Biochemist: The target is the Lsr2 protein from Actinomycetes, with this sequence: MIVQLSADSAHVAEPDDCARLHVTTSLPADAVDGALRGAGIGRLDAEDALLDLEVLRTRARAGAREPDWDEKWTKMIDYARSKGWVTPDDGAVRAHVEYGADR

The starting nanobody, numbered sequentially along its chain, is: EVQLLESGGGEVQPGGSLRLSCAASGSTFSLYDMSWYRQAPGKQREWVSTIDNNGGTKYAESVKGRFTISRDNAKNTLYLQMSSLRAEDTAVYYCARERPDGYGEDAVRYYWGQGTLVTVKP

Structure prediction before any mutation:
Amino acid sequence: MIVQLSADSAHVAEPDDCARLHVTTSLPADAVDGALRGAGIGRLDAEDALLDLEVLRTRARAGAREPDWDEKWTKMIDYARSKGWVTPDDGAVRAHVEYGADR
Amino acid sequence: EVQLLESGGGEVQPGGSLRLSCAASGSTFSLYDMSWYRQAPGKQREWVSTIDNNGGTKYAESVKGRFTISRDNAKNTLYLQMSSLRAEDTAVYYCARERPDGYGEDAVRYYWGQGTLVTVKP
């Protein structure tokens, strides 16, 4: 799934792909933290996004179409937890931020 | 943005030793698994070794007992100590840092370095 970040919104695209999670944006790096917070989906920590799990799940589930999506979501977050990419309070997951059209 | 810069490659005789280094930019180095890959001319890139964020190590069978992976999180640096080098170890060696966008062992994504050439002379 892809969090498409603009200055004033965050849209979850491809919510059925629970093998990938990253943020895409055309914003400059110094605007990303404010945009994540303003969209109510997370914050920046160094080069990574910290995405609020309940917000991310809710927005992704709204677009999801696969009948086993909840199982796929759980597997995705269990993998992230095993890697140490989930915050200690289980409130957020760490995601890559992809900048620009090169990707 | 994460940048990786390998160094320490060169020419060495069979049975010789080399130590590769990889300097990483950024402040999240200690959060991620680090790996070495290599690519010999005309071959596919192959996995060499991984050190996880807790210091656990794994090695390809072809290098076990000869290569030692290590990391210094205070210096944001990955190392590969190579010993008992053979002609088949001749390759470009790549540093790789795990990215948090592949969520499964078959989906692992990396930042890649430019590579450093190791040549084991005949």
């Amino acid at each position: 799934m892809i969090v498409q970040l603009s200055a004033d919104s965050a849209h979850v695209a491809e919510p059925d792909d629970c093998a990938r999670l990253h943020v895409t944006t055309s914003l400059p790096a110094d605007a990303v933290d404010g945009a994540l917070r303003g969209a109510g989906i997370g914050r920046l920590d160094a080069e990574d996004a910290l995405l609020d799990l309940e917000v991310l799940r809710t927005r992704a589930r709204a677009g999801a179409r696969e009948p086993d999506w909840d199982e796929k979501w759980t597997k995705m977050i269990d993998y992230a937890r095993s890697k140490g990419w989930v915050t200690p309070d289980d409130g957020a997951v760490r995601a890559h931020v992809e900048y620009g059209a090169d990707r | 943005e994460v940048q990786l810069l390998e160094s320490g490659g060169g020419e060495v005789q069979p049975g010789g030793s080399l130590r590769l280094s990889c300097a990483a930019s950024g402040s999240t180095f200690s959060l991620y698994d680090m790996s070495w890959y290599r690519q010999a001319p005309g071959k596919q890139r192959e996995w060499v070794s991984t050190i996880d964020n807790n210091g656990g190590t794994k090695y390809a069978e072809s290098v076990k007992g000869r290569f030692t992976i290590s990391r210094d999180n205070a210096k944001n640096t990955l190392y590969l100590q190579m010993s008992s080098l053979r002609a088949e170890d001749t390759a470009v060696y790549y540093c790789a840092r795990e990215r948090p966008d592949g969520y499964g062992e078959d989906a692992v994504r990396y930042y890649w370095g430019q590579g450093t050439l190791v040549t084991v002379k005949p």

Structural biologist: All structures and binding outcomes here are inferred by computation rather than measured.

Biochemist: What does G104S do in the binder's CDR3?

Structural biologist: Predicted binding is improved, and this becomes the baseline. Glycine only grazes target Y79, while serine grazes A19 as well. Binder A107 gains packing on target A19, and binder Y103 loses it on target V93. Such light contacts explain little; serine may help by limiting the loop's flexibility.

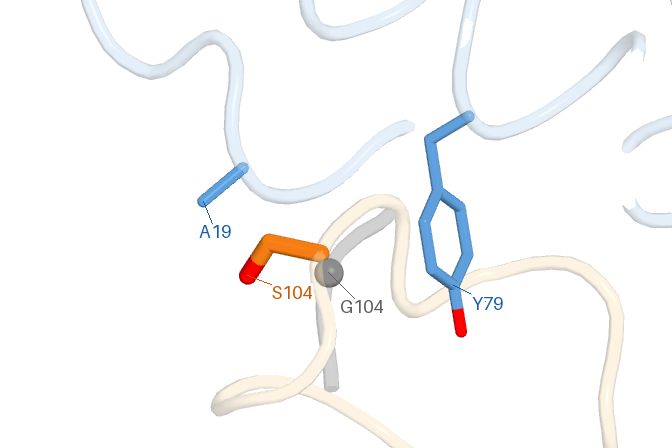
G104S beside target A19 and Y79, with the old side chain gray, the new one orange and target residues blue. These views use one predicted model apiece and draw its polar contacts as dashes; the description keeps to bonds found in a majority of the models.

Biochemist: What about Y103W next door?

Structural biologist: It ranks lower. Both rings lie against target R20, L21, M76, A80 and W85. Tryptophan also reaches target V93, and hydrogen bonds to the backbone of L21 instead of R94. Its neighbors may pay for that fit: binder D101 loses its backbone hydrogen bond with target L21, and binder A107 leaves target A19.

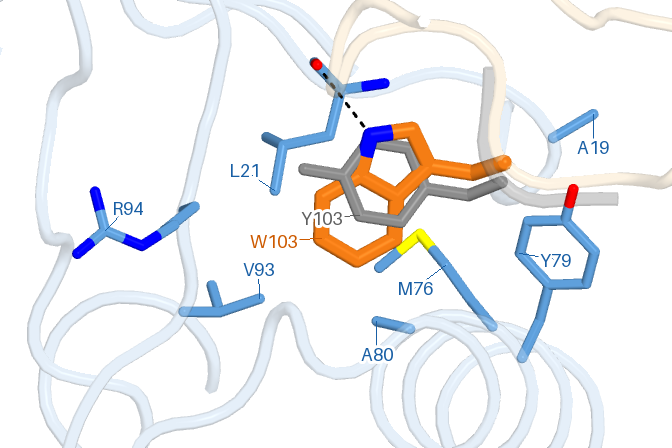
Y103W among target A19, L21, M76, Y79, A80, V93 and R94.

Biochemist: How does G26Y/Y103L fare?

Structural biologist: Predicted binding is reduced. In CDR1, Y26 rests on target E47, which glycine hardly reaches. L103 picks up target Y79 but gives up R20 and the hydrogen bond to R94, while binder P100 loses its backbone bond with target H96. Either substitution could be responsible.

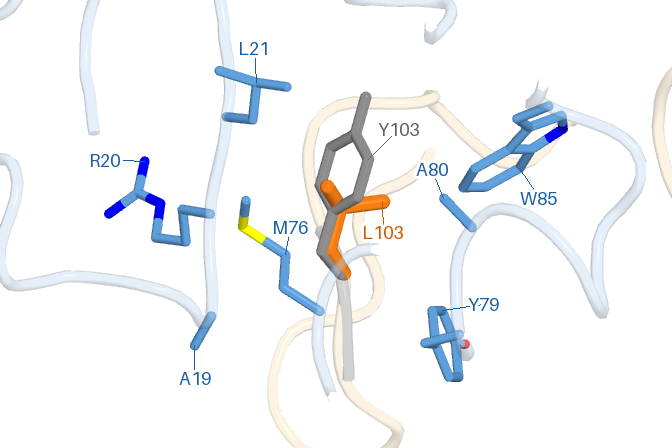
Y103L among target A19, R20, L21, M76, Y79, A80 and W85.

Biochemist: And R99Y/A107F, both in CDR3?

Structural biologist: The pair ranks lower. Y99 still touches target H96 but lacks arginine's hydrogen bond to it and salt bridge to target E98. F107 keeps target R20 and loses A19. Binder D101 gains bonds to target R20 and H22, yet binder P100, D101 and Y111 all stop packing on H96. That loosening may matter, though neither substitution is isolated.

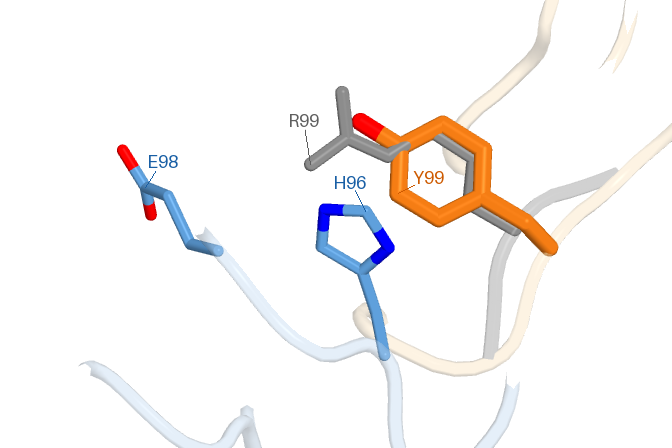
R99Y beside target H96 and E98.

Biochemist: What happens with L31D in CDR1?

Structural biologist: It reduces predicted binding. Aspartate keeps leucine's contact with target R94 and adds a salt bridge, but it also sits near the negative charge of target D45. Binder Y111 loses packing on target H96 too. Repulsion and the cost of stripping water from a carboxylate may outweigh the new bridge.

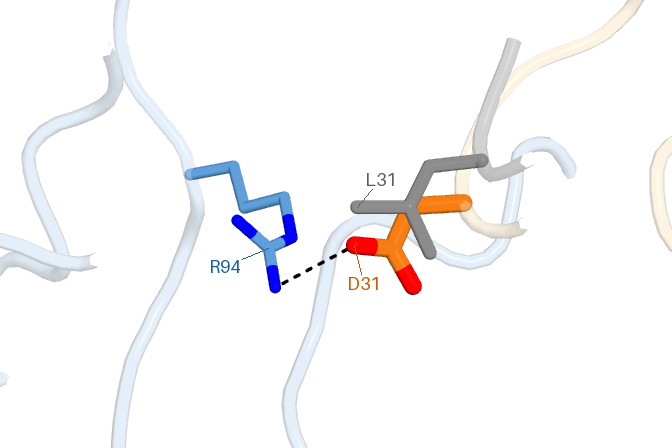
L31D beside target R94.

Biochemist: What does R99Q do?

Structural biologist: Predicted binding is essentially unchanged, so arginine stays. Glutamine lies against target H96 without the hydrogen bond or the salt bridge to target E98. Those bonds seem dispensable, or are offset as binder D101 gains contacts with target R20 and H22, and binder Y103 with target V93.

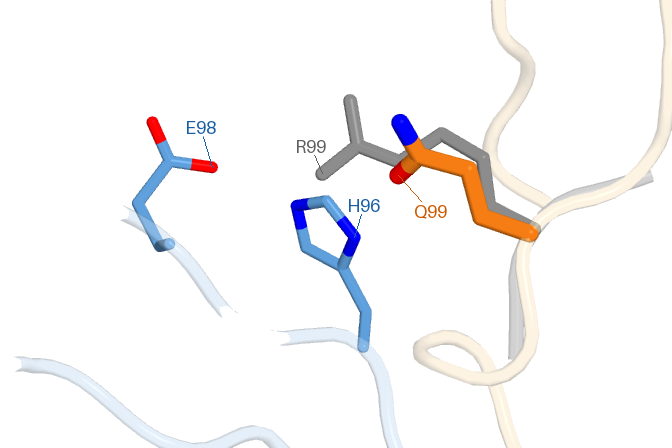
R99Q beside target H96 and E98.

Biochemist: How about D101E in CDR3?

Structural biologist: It ranks higher and joins S104 in the baseline. Glutamate preserves the backbone hydrogen bond with target L21 and the packing on H96, and also reaches H22. The extra methylene plausibly gives a better fit against these histidines, even though binder R99 loses its bonds to target H96 and E98.

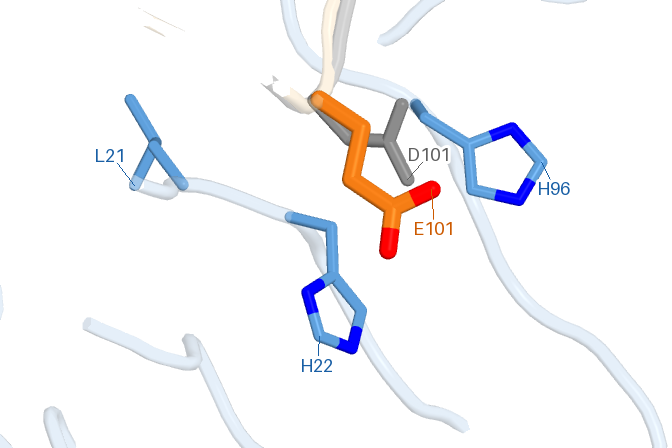
D101E beside target L21, H22 and H96.

Biochemist: And P100N, one position earlier?

Structural biologist: Predicted binding is sharply reduced. Like proline, asparagine contacts target W85, R94, A95 and H96 and pairs with the H96 backbone. It even adds a hydrogen bond to the R94 backbone, so the contacts don't explain the drop. Proline's ring may hold the loop in a useful shape.

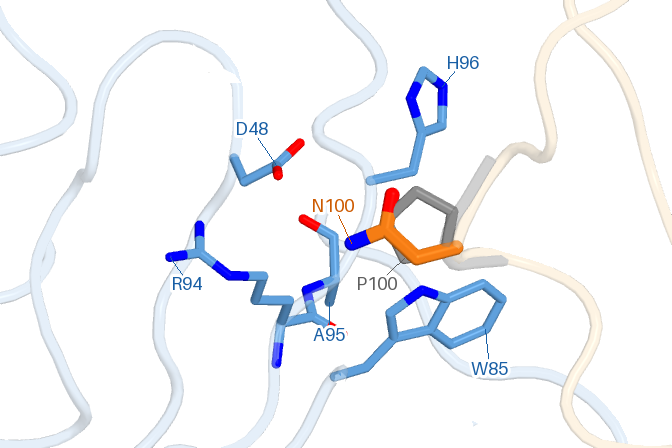
P100N among target D48, W85, R94, A95 and H96.

Biochemist: What does reversing a charge with E101R do?

Structural biologist: That design ranks lower. Arginine retains the contacts with target L21, H22 and H96 and adds a salt bridge to target E98. Nothing there accounts for the loss, though a positive charge may be less welcome near target R20.

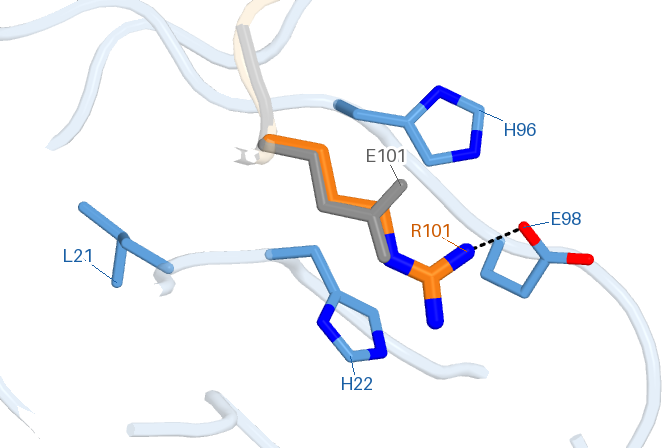
E101R beside target L21, H22, H96 and E98.

Biochemist: How does S104N compare with the baseline?

Structural biologist: It ranks about level, and serine is kept. Both small polar side chains only brush target A19 and Y79, so the interface has little to distinguish them.

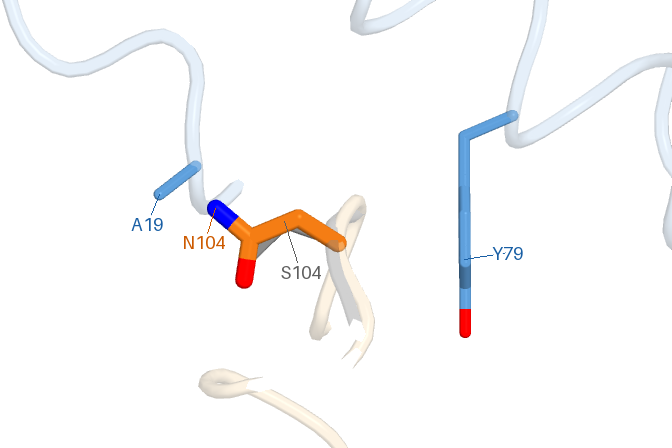
S104N beside target A19 and Y79.

Biochemist: What about Y32N/D33W in CDR1?

Structural biologist: Together they reduce predicted binding. N32 loses tyrosine's hydrogen bond to target D48 and most of its contact with W85. W33 leans on target K83 but cannot form aspartate's salt bridge. Packing shifts elsewhere too, with binder L31 leaving target R94. The lost polar bonds are a plausible cause, but this trial cannot separate the substitutions.

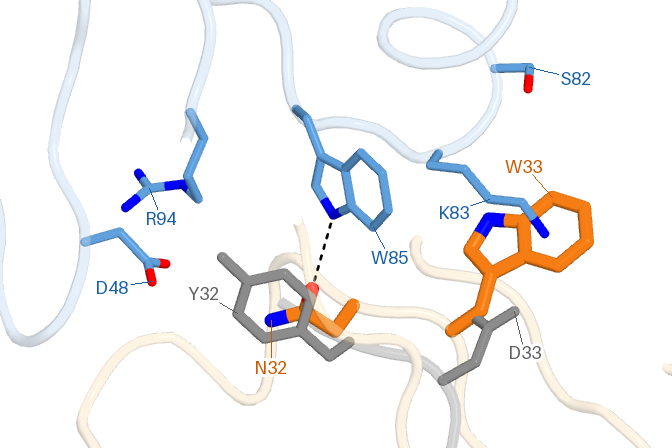
Y32N/D33W among target D48, S82, K83, W85 and R94.

Biochemist: And T28S/E105D?

Structural biologist: Predicted binding is about the same, and neither is adopted. In CDR1, serine keeps a hydrogen bond to target E47 but loses threonine's packing and backbone bond there. In CDR3, D105 hydrogen bonds to target Y79, which glutamate only skims, and binder E101 gains a salt bridge with target R20. Gains and losses may cancel.

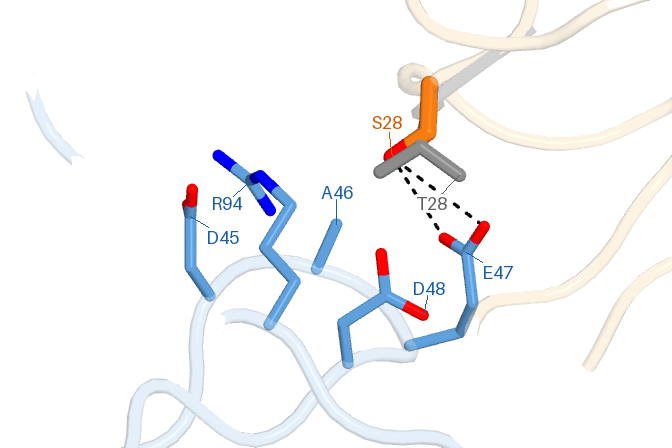
T28S beside target D45, A46, E47, D48 and R94.

Biochemist: What comes of P100L?

Structural biologist: It ranks lower. Leucine covers the same target patch as proline, plus D48, but the backbone bond with H96 disappears. Binder R99 and Y111 also lose hold of that histidine. New hydrogen bonds elsewhere, to target E47, K83 and H22, apparently don't compensate, which suggests that being nonpolar is not enough here.

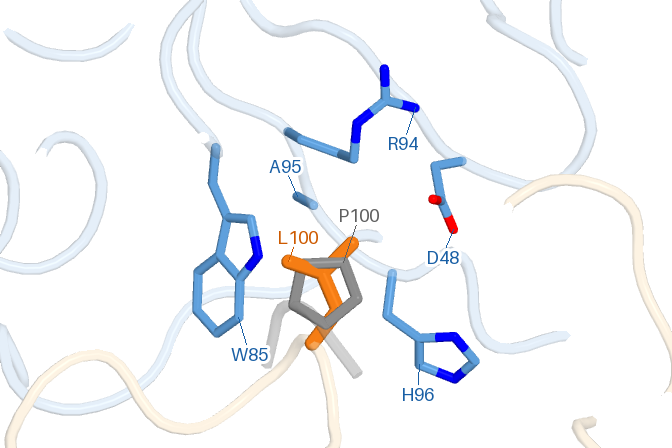
P100L among target D48, W85, R94, A95 and H96.

Biochemist: And P100W?

Structural biologist: Predicted binding is greatly reduced. The binder cannot be placed reliably, so there are no new contacts to interpret. Tryptophan may be too bulky for proline's place against target W85, R94, A95 and H96, and it also removes the backbone constraint.

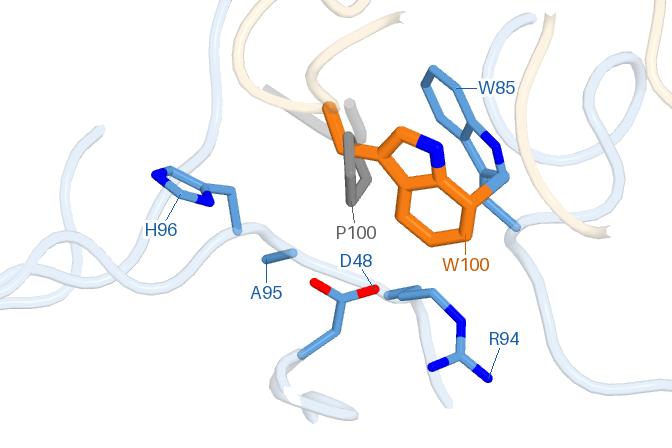
P100W with target D48, W85, R94, A95 and H96.

Biochemist: What does Y103P do?

Structural biologist: It leaves predicted binding roughly unchanged, and tyrosine stays. Proline touches just target A19 and Y79, giving up tyrosine's broad packing and its hydrogen bonds, while neighboring bonds to target L21 and H96 rearrange. The contacts don't explain this tolerance. Perhaps proline's rigidity compensates in a way that tryptophan and leucine cannot.

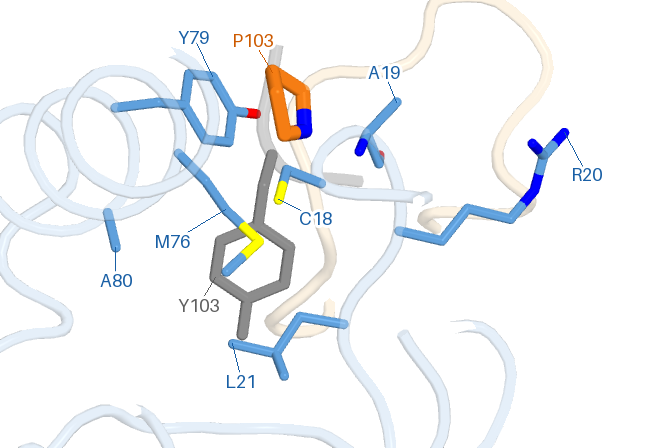
Y103P among target C18, A19, R20, L21, M76, Y79 and A80.

Biochemist: How does T28N/S104N fare?

Structural biologist: Predicted binding is improved, and both enter the baseline. N28 keeps threonine's packing and backbone bond with target E47, and trades the side-chain bond there for hydrogen bonds to target D48 and the D45 backbone. Binder Y32 also settles against D48. N104 still only brushes target A19 and Y79. Since S104N alone makes no clear difference, T28N probably drives the gain, its amide suiting this acidic patch.

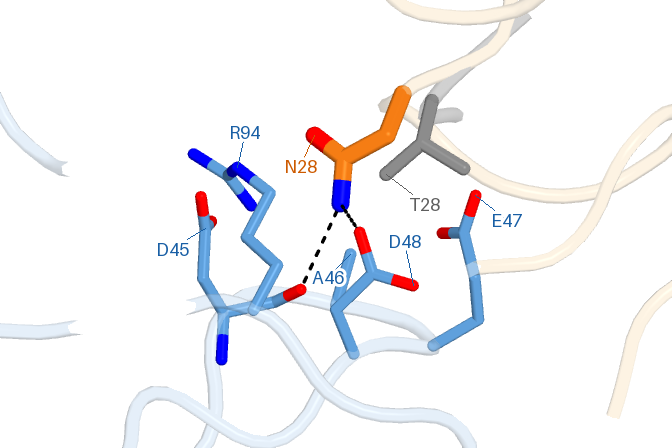
T28N beside target D45, A46, E47, D48 and R94.

Biochemist: What about E105D on its own?

Structural biologist: The ranking hardly moves, so glutamate remains. In this baseline E105 rests against target Y79, whereas the shorter aspartate hydrogen bonds to it. The two interactions seem about equally useful.

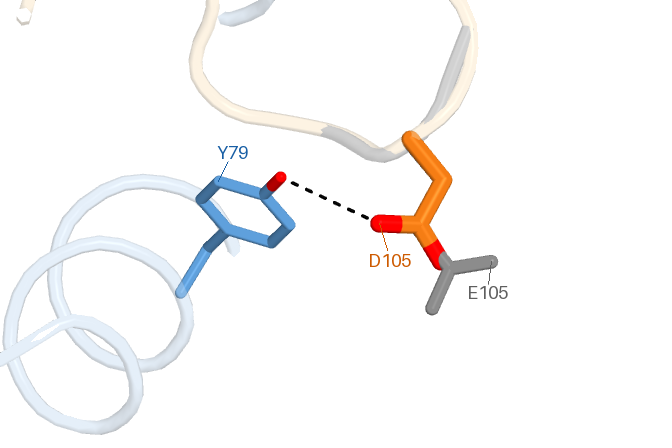
E105D beside target Y79.

Biochemist: And E98D in the binder's CDR3?

Structural biologist: Predicted binding is effectively unchanged, and the baseline stands. Either acid forms a salt bridge with target K83 and lies against W85, so length appears to matter little, although binder Y32 loses its packing on target D48.

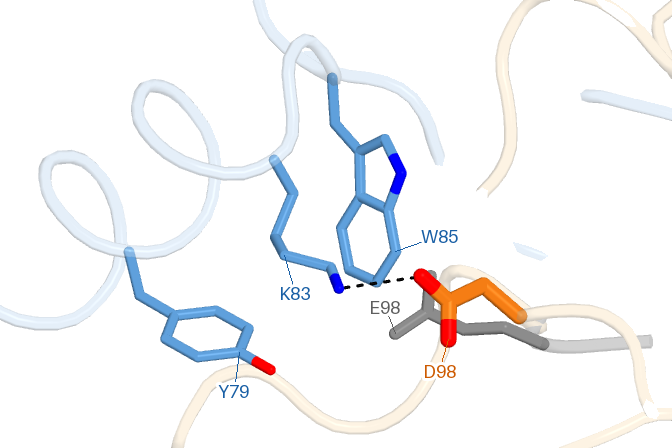
Binder E98D beside target Y79, K83 and W85.

Biochemist: What happens with P100D?

Structural biologist: It ranks far lower. Aspartate keeps proline's contacts but puts a negative charge near target D48. Binder N28 loses hydrogen bonds to target D45 and E47, and framework residue V2 leaves E47, although binder R99 regains its bonds to target H96 and E98. Repulsion probably adds to the cost of losing proline's shape.

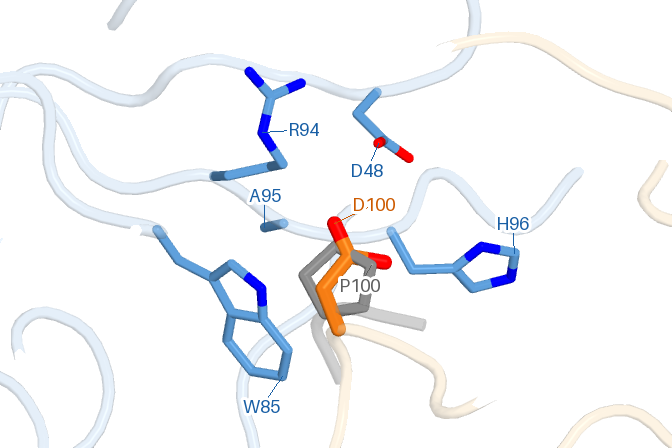
P100D among target D48, W85, R94, A95 and H96.

Biochemist: Which design is best overall?

Structural biologist: The one carrying T28N/D101E/G104N relative to the start. It ranks far higher than the starting nanobody, and its interface is predicted with confidence. Its sequence is: EVQLLESGGGEVQPGGSLRLSCAASGSNFSLYDMSWYRQAPGKQREWVSTIDNNGGTKYAESVKGRFTISRDNAKNTLYLQMSSLRAEDTAVYYCARERPEGYNEDAVRYYWGQGTLVTVKP

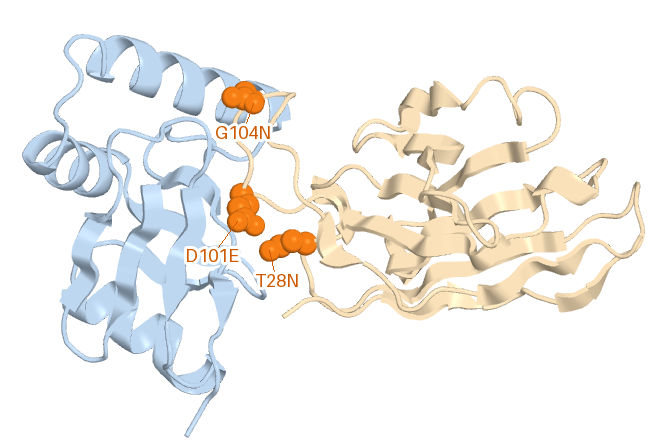
The final complex, with the target pale blue, the binder pale orange and side chains that differ from the start as orange spheres.

Biochemist: So what does this target want from a binder?

Structural biologist: The predictions most clearly favor proline at binder position 100, against target W85 and R94 through H96; every replacement tried ranks lower. They prefer glutamate at 101, reaching target H22 and H96, and serine or asparagine over glycine at 104. Tyrosine at 103 covers the patch around target L21, M76 and A80, though proline does about as well.

Around target D45 to D48, they favor asparagine at binder position 28, alongside Y32's hydrogen bond to target D48 and binder R97's salt bridge to target E47, although position 97 is never varied. Acids at binder positions 33 and 98 pair with target K83. Either acid serves at 98 and 105, and glutamine is tolerated at 99.

In the binder, the predictions disfavor tryptophan at 103, replacing Y32 and D33 together with asparagine and tryptophan, arginine at 101, and aspartate at 31 or 100, close to the target's own acids. An added salt bridge or hydrogen bond does not by itself mean better predicted binding.